# Designing a minibinder against nitrogen regulatory protein P-II

An exposed beta strand poses two chemical problems at once. Its backbone needs hydrogen-bond partners in a precise geometry, while the side chains around it need neighbors of suitable size and polarity. Our site on nitrogen regulatory protein P-II consists of such a strand, an adjacent helix and the loop joining them. Plausible as they may be, all structures and binding effects here are predictions, not measurements.

Target sequence: MTTPATKISIVAERFLLPQIERVLEAERVSGYSIFPGGGKGAHGIHPVDGASLVREFSIVKLEAVILDRPAAERIAEALARESFQRHSGIVWLESVEVVRAEKF

Starting binder: SYTYTVRAEIVPGEDGRPLVRLTLTVEANGTLIIMNLPATEESAPEIAEIVREVLRELGLPDVDVEEIADRVEATVREALARQ

Predicted starting complex, target first:
């Protein structure tokens, strides 16, 4: 049996990560994956490409699966309004089906 | 068949430099994309390319990615011109 859910994807500068995590945790999202980005497939986000300047702003991608679609929408709106108002950032939602896990 | 909406607006950033806020919905998969990026002469094609990349990653089989990207580019260009 599968359960409908929403996958949220977030691409932003790494220094925003603590704020993004707080938004997720406020909606009780505790299971998310964080991936390094920048220079590979993050076109249109300003990656630290070829600069070798190590004081670098880097891009991260965060993904999470959220059962409560309204909560995912609140997160996306909060990020756009608050975290991304001052800095570049991208968030998107998509509908997915998940096999139910005990701690989901 | 599917529907989509594109909205672009120019909003003030923290240091007073404008940002483009794009909101795109695609009904085919409950897709919502929101992004804020610096507003520049290159914003319209840059945002359209990001949308193209995201939509291709999502792999929505009945969605015309190029049509949506073209509409995004036009919408952003129009928003910038109103400034």
């Amino acid at each position: 049996m599968t359960t409908p859910a929403t996958k949220i994807s977030i691409v932003a500068e790494r220094f925003l990560l603590p704020q993004i995590e707080r938004v997720l945790e406020a909606e009780r999202v505790s299971g998310y994956s964080i991936f390094p980005g920048g220079g590979k497939g993050a076109h249109g986000i300003h990656p630290v490409d070829g600069a070798s300047l190590v004081r670098e702003f880097s891009i991260v991608k965060l993904e999470a699966v959220i059962l409560d679609r309204p909560a995912a929408e609140r997160i996306a709106e909060a990020l756009a309004r608050e975290s991304f108002q001052r800095h570049s950032g991208i968030v998107w939602l998509e509908s997915v089906e998940v096999v139910r896990a005990e701690k989901f | 068949s599917y529907t989509y909406t594109v909205r672009a607006e120019i909003v003030p950033g923290e240091d007073g430099r404008p940002l483009v806020r794009l909101t795109l919905t695609v009904e085919a998969n409950g897709t919502l994309i929101i992004m804020n990026l610096p507003a520049t002469e290159e914003s319209a094609p840059e945002i359209a390319e990001i949308v193209r990349e995201v939509l291709r990653e999502l792999g929505l089989p009945d969605v015309d990615v190029e049509e949506i990207a073209d509409r995004v580019e036009a919408t952003v260009r129009e928003a910038l011109a109103r400034q």

At the start, L32, I34 and N36 on the binder's third strand make backbone hydrogen bonds with target L93, V91 and G89. Binder I34 and N36 also meet the target helix, while the binder's first helix lies against target W92. Each round applies one or more swaps, chosen by a script, to the running best.

## Round 1: position 19

Relative to the running best, L to T at position 19 is predicted to disfavor complex formation. This leucine, on the binder's second strand, rests against target Q85. Threonine makes no lasting contact and the binder shifts, perhaps because the shorter side chain lacks reach. The starting design stays.

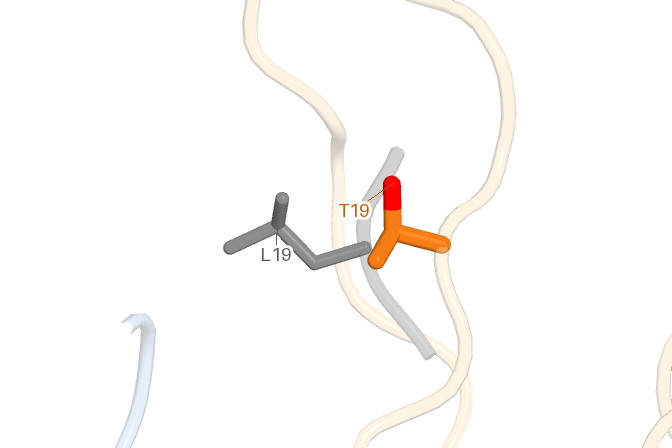
L to T at position 19, with the old binder laid onto the new pose; close-ups show old side chains in gray, new ones in orange and any target residues in blue. Throughout, dashed lines are the polar contacts of just the one model drawn; some don't hold up in repeat predictions, and the text doesn't count them.

## Round 2: position 38

The way I see it, P to F at position 38 is a large predicted gain for binding. Proline, on the binder's third strand, only grazes target S88, whereas phenylalanine lies against target loop residues R86, H87 and S88. Binder R21 also gains contact with target Q85. In this design, the broad ring probably helps by covering more of the loop. The variant becomes the running best.

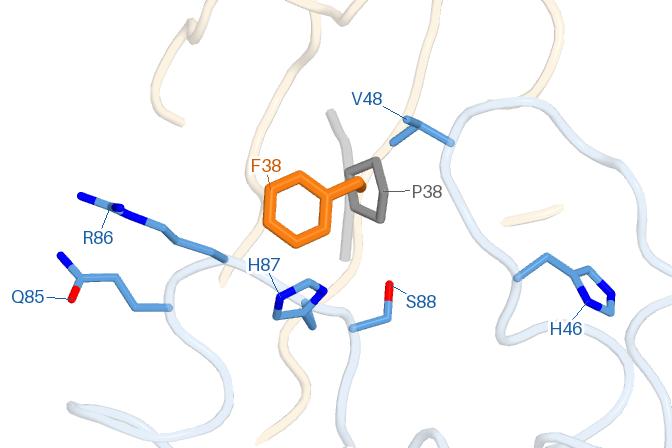
P to F at position 38, with target R86, H87 and S88.

## Round 3: positions 47, 53 and 58

Entry — I to V at position 47, E to D at 53 and L to A at 58: a predicted regression from the running best. All three shorten side chains on the binder's first helix. Position 47 has no stable contact either way, 53 loses a faint touch on target K40 and G41, and 58 leaves target W92. Uncovering that tryptophan is a plausible cost, though not isolated. None is kept.

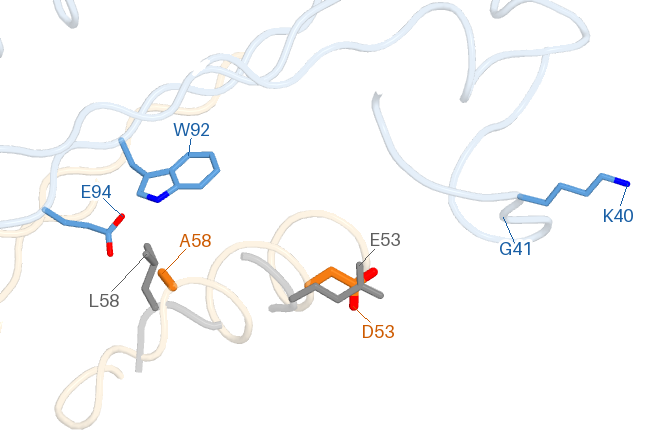
E to D at position 53 and L to A at 58, with target K40, G41, W92 and E94.

## Round 4: positions 38, 50 and 58

Relative to the running best, F to L at position 38, I to L at 50 and L to M at 58 are predicted to strongly disfavor complex formation. The two binder helix positions still meet target G44 and W92. Binder L38 contacts target V48, R86 and H87 and makes a backbone hydrogen bond to S88. These contacts do not explain so large a loss. The set is dropped.

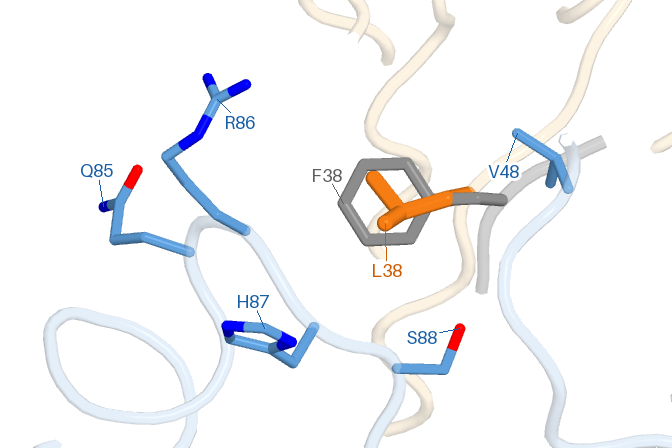
F to L at position 38, with target V48, R86, H87 and S88.

## Round 5: position 19

The way I see it, L to K at position 19 is a non-event for predicted binding. Binder L19 now sits against target V48, and lysine trades that contact for a salt bridge with target D49. Charges must shed water to pair, which may cancel the benefit. Leucine stays.

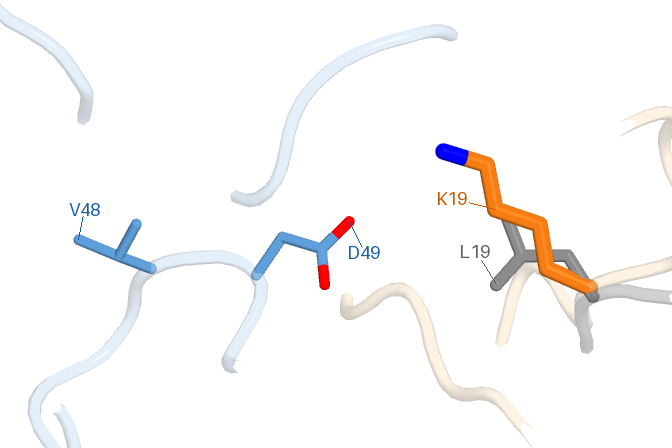
L to K at position 19, with target V48 and D49.

## Round 6: positions 19, 36 and 58

Entry — L to F at position 19, N to M at 36 and L to M at 58: a computed regression. Binder positions 19 and 58 keep their target partners, V48 and W92. Binder M36 reaches target A80 while binder I34 loses it, so the long methionine may crowd its neighbor, though any of the swaps could be responsible. The running best stands.

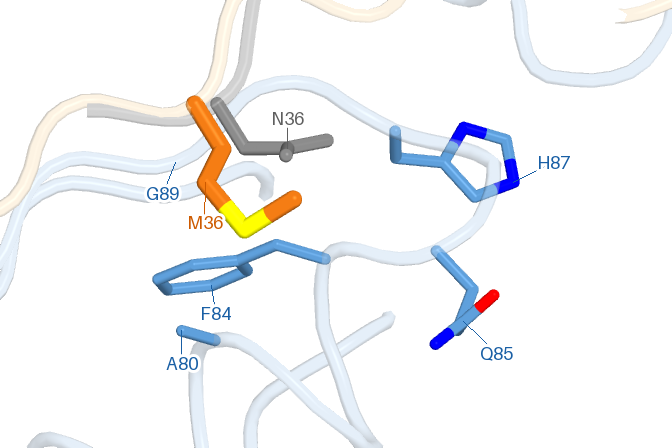
N to M at position 36, with target A80, F84 and G89.

## Round 7: positions 31, 37 and 38

Relative to the running best, T to K at position 31, L to R at 37 and F to A at 38 are expected to strongly disfavor the complex. Beforehand, binder T31 and L37 only brush the target, while F38 covers its loop. The variant cannot be placed reliably, so its contacts are unknown. Losing the ring or adding two positive charges could each matter. We discard it.

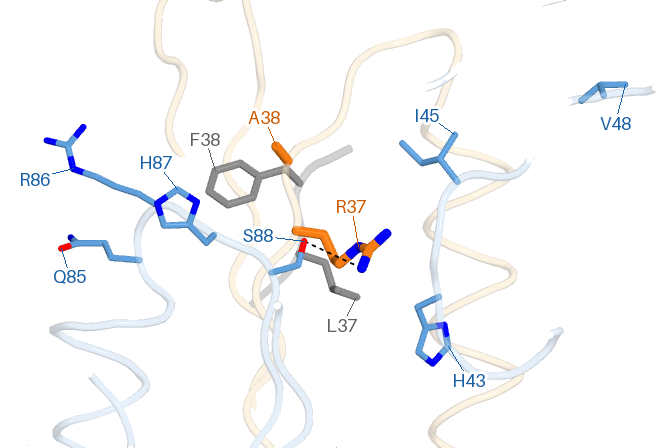
L to R at position 37 and F to A at 38, with target R86, H87 and S88.

## Round 8: positions 32, 33 and 53

As I read it, L to Q at position 32, I to F at 33 and E to L at 53 are a large loss for predicted binding. In the running best, binder L32 and I33 meet target L93 and W92, and binder E53 skims target K40 and G41. No dependable arrangement emerges for the variant. A polar amide and a bulky ring may fit this nonpolar stretch poorly. Nothing carries forward.

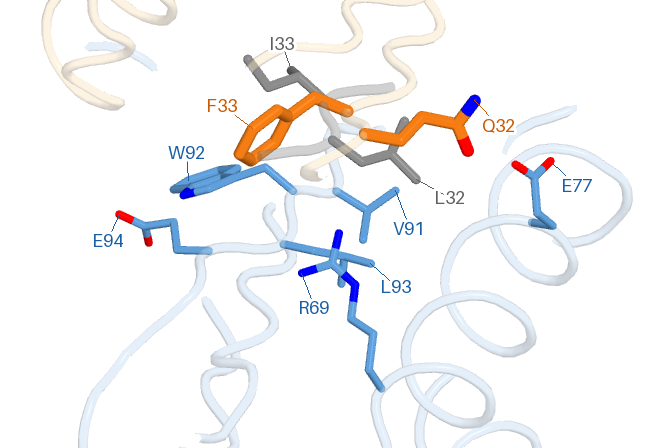
L to Q at position 32 and I to F at 33, overlaid on the earlier pose with target W92 and L93.

## Round 9: positions 21, 36 and 38

Entry — R to K at position 21, N to D at 36 and F to L at 38: a steep predicted regression. On the binder's second strand, lysine loses arginine's hydrogen bond to the backbone of target Q85. Binder D36 keeps the strand pairing but puts a charge against target F84, and binder L38 no longer rests on target S88. Each is a possible cost, and all are dropped.

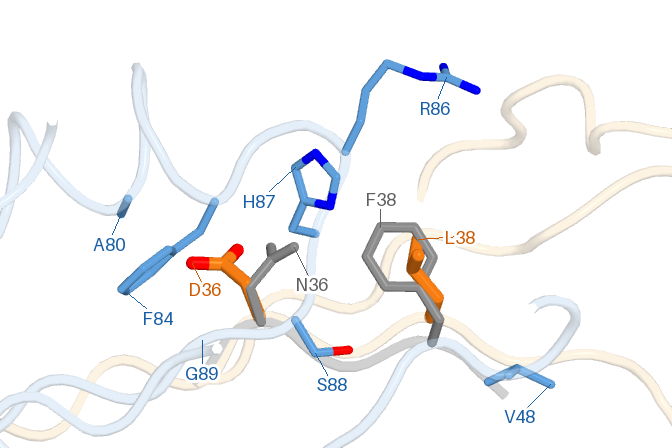
N to D at position 36 and F to L at 38, with target F84, R86, H87 and S88.

## Round 10: position 34

Relative to the running best, I to P at position 34 is predicted to strongly disfavor complex formation. Binder I34 nestles against target A76 and A80 and pairs its backbone with target V91. Proline lacks an amide hydrogen and distorts strands, which probably explains why the variant has no trustworthy placement. Isoleucine stays.

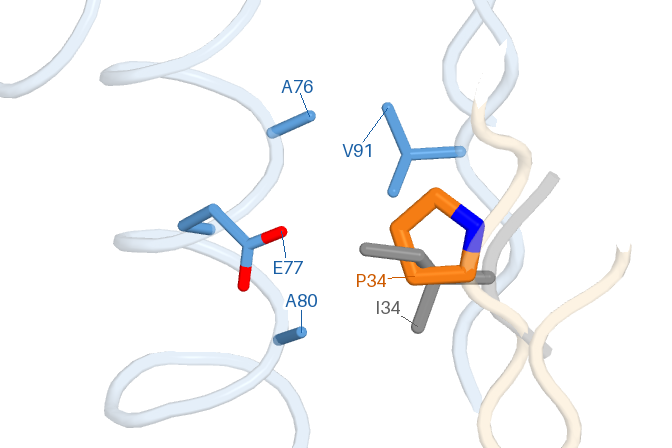
I to P at position 34, overlaid on the earlier pose with target A76, A80 and V91.

## Round 11: positions 33, 34 and 36

The way I see it, I to V at positions 33 and 34 with N to D at 36 is a large computed loss for binding. The original binder residues touch target W92, A76, A80 and F84, but where the variant sits is uncertain. Valine suits strands, so reduced nonpolar contact or the new charge seems a likelier cause than backbone strain. The running best is unchanged.

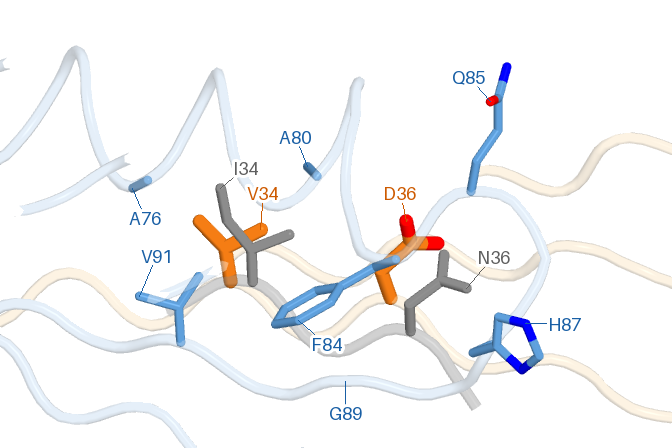
I to V at position 34 and N to D at 36, with target A76, A80 and F84.

## Round 12: position 38

Entry — F to Y at position 38: a predicted regression from the running best. Tyrosine keeps the ring's contacts with target R86, H87 and S88 and adds hydrogen bonds to the target backbone at F84, Q85 and R86. Extra bonds need not help, and these may fail to repay the cost of taking the hydroxyl out of water. Phenylalanine stays.

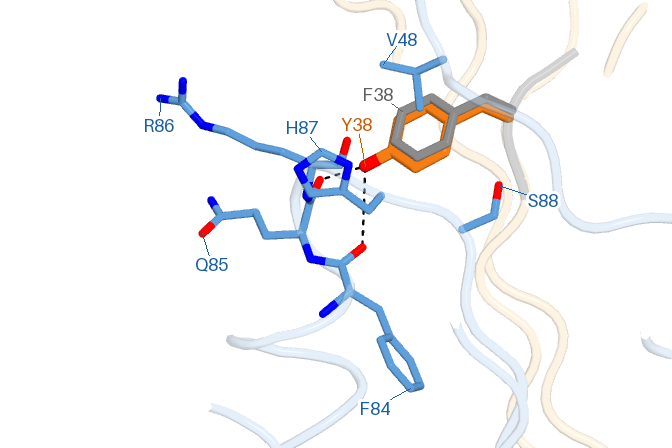
F to Y at position 38, with target F84 through S88.

## Round 13: positions 32, 33 and 36

Relative to the running best, L to M at position 32, I to R at 33 and N to S at 36 are modelled as strongly disfavoring the complex. The old side chains lie against target L93, W92 and F84, and the new ones cannot be located with confidence. Replacing strand-favoring isoleucine with flexible, charged arginine is one possible cause. The set is discarded.

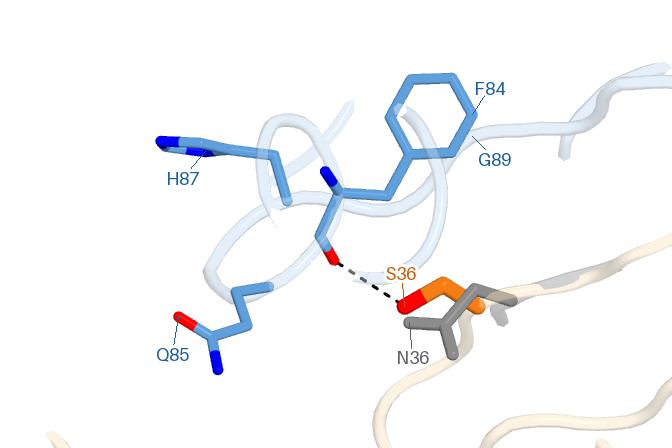
N to S at position 36, with target F84 and G89.

## Round 14: position 31

To my eye, T to Y at position 31 is a non-event for predicted binding. Threonine, early in the binder's third strand, hardly reaches target L93 and E94. Tyrosine settles against that glutamate, and binder G30 gains a backbone hydrogen bond with target S95. These peripheral contacts may be too exposed to add much. Threonine stays.

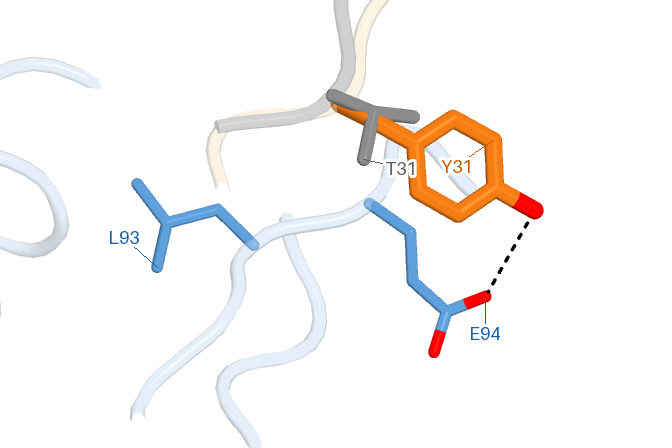
T to Y at position 31, with target L93 and E94.

## Round 15: positions 35, 36 and 53

Entry — M to A at position 35, N to V at 36 and E to A at 53: a predicted improvement on the running best. Binder A35 still touches target I90, and position 53 gives up only faint contacts. Binder V36 keeps the backbone bond to target G89 and meets target A80 as well as F84.

Elsewhere, binder R21 gains a hydrogen bond to the backbone of target F84, binder I34 and V54 reach target E77 and I90 respectively, and binder I50 leaves target G44. Compact, nonpolar valine plausibly suits both the strand and the facing helix, but we cannot credit it alone. All three swaps enter the running best.

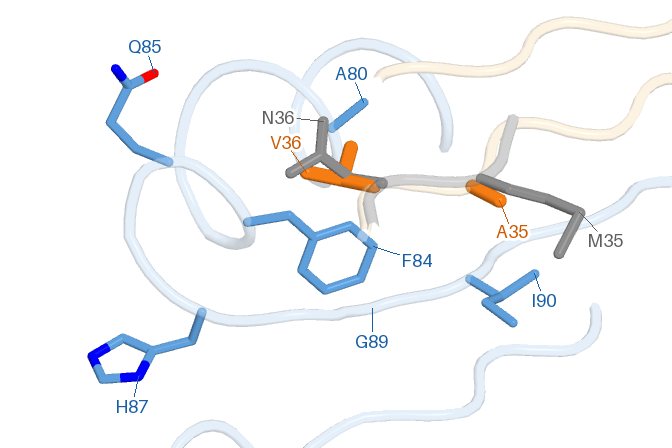
M to A at position 35 and N to V at 36, with target A80, F84 and I90.

## Round 16: positions 30, 32 and 36

Relative to the running best, G to T at position 30, L to I at 32 and V to Y at 36 are predicted to strongly disfavor complex formation. Binder loop position 30 trades its backbone bond to target R69 for one with target S95, while 32 and 36 keep their partners. However, the binder shifts, and its R21 loses hydrogen bonds to the target backbone at A80, F84 and Q85. Tyrosine's bulk may drive that movement. None is kept.

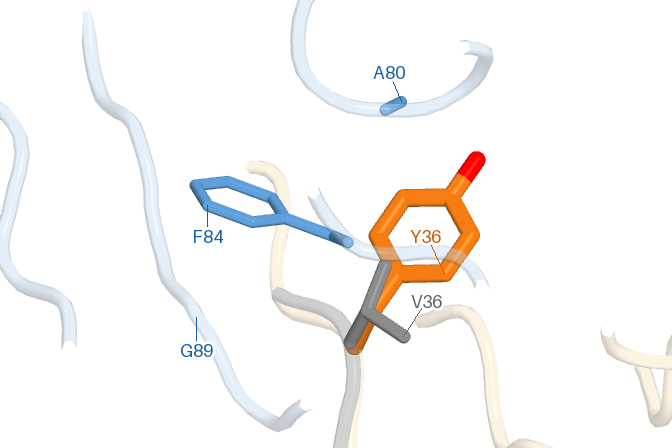
V to Y at position 36, with target A80, F84 and G89.

## Round 17: positions 32, 37 and 38

The way I see it, L to V at position 32, L to P at 37 and F to L at 38 are a large predicted loss. Binder V32 retains only the backbone bond to target L93, position 37 still grazes target S88, and binder L38 leaves the target loop. The binder moves, again losing its R21 hydrogen bonds. Both ends of the strand may have loosened. The running best stands.

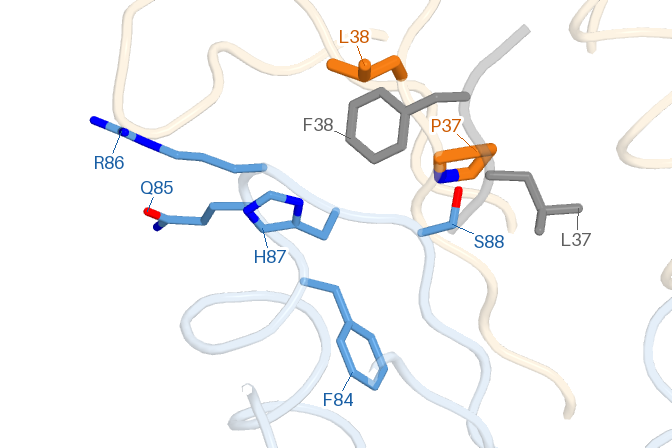
L to P at position 37 and F to L at 38, with target R86, H87 and S88.

## Round 18: position 38

Entry — F to P at position 38: essentially no predicted change from the running best. The ring's loop contacts and binder R21's hydrogen bonds disappear, but the binder shifts so that its E14 meets target Q85 and R86, and its L19 meets target Q85. These contacts may compensate. Since this reverses round 2, the ring's value apparently depends on the surrounding sequence. Phenylalanine stays.

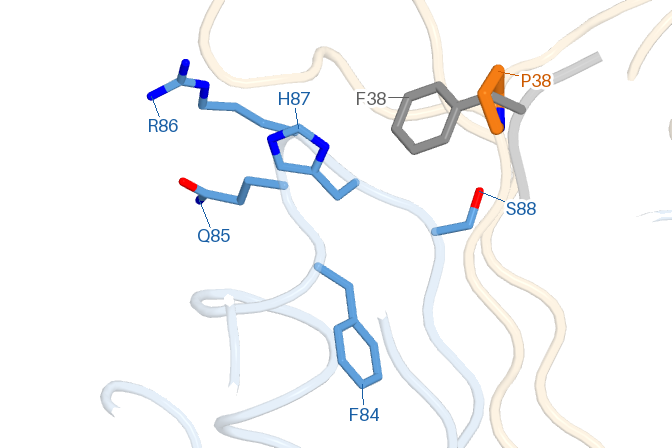
F to P at position 38, with target F84 through S88.

## Round 19: position 43

Relative to the running best, S to T at position 43 is predicted to leave complex formation about the same. Neither residue, on the binder's first helix, makes a lasting target contact, so the extra methyl group probably has nothing to act on. Serine stays.

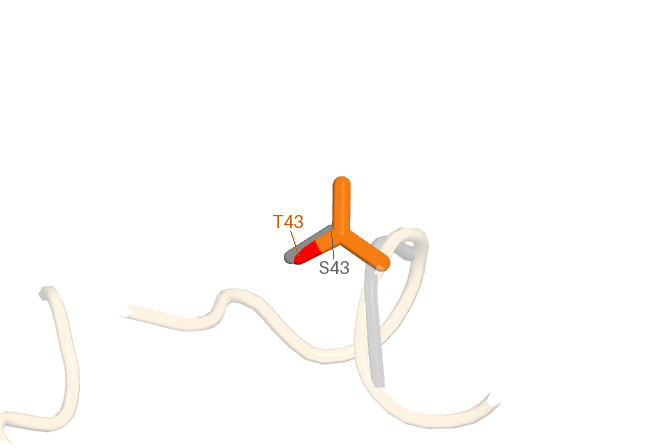
S to T at binder position 43.

## What this target wants

The overall best is the round 15 design, predicted to bind far better than the start. It carries M to A at position 35, N to V at 36, P to F at 38 and E to A at 53.

Final binder: SYTYTVRAEIVPGEDGRPLVRLTLTVEANGTLIIAVLFATEESAPEIAEIVRAVLRELGLPDVDVEEIADRVEATVREALARQ

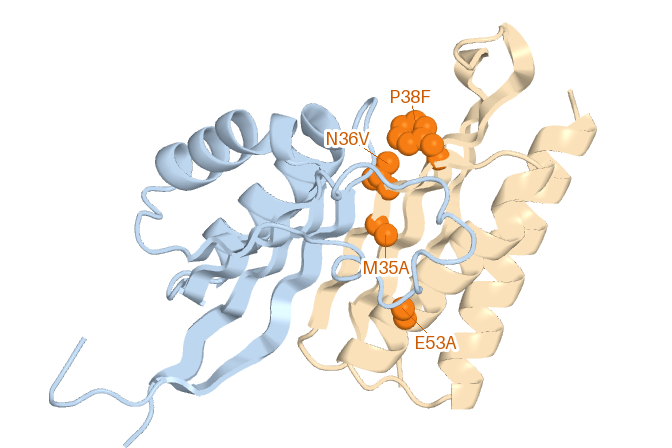
The final complex, with the target in pale blue, the binder in pale orange and side chains that differ from the start as orange spheres.

The predictions favor a nonpolar binder strand whose L32, I34 and V36 pair with target L93, V91 and G89. Branched side chains at binder positions 34 and 36 fit against the target helix. On the strand's other face, binder I33 and A35, joined by helix residues V54 and L58, cover target W92 and I90. Around the target loop, the predictions favor arginine at binder position 21 to bond with the backbone and phenylalanine at 38, although proline does about as well there in the final sequence.

They argue against proline at binder position 34, tyrosine at 38 and, in the starting design, threonine at 19. With less certainty, because the swaps come in groups, they also discourage leucine at 38, charge or bulk at 33 and 36, and shortening the side chain at 58.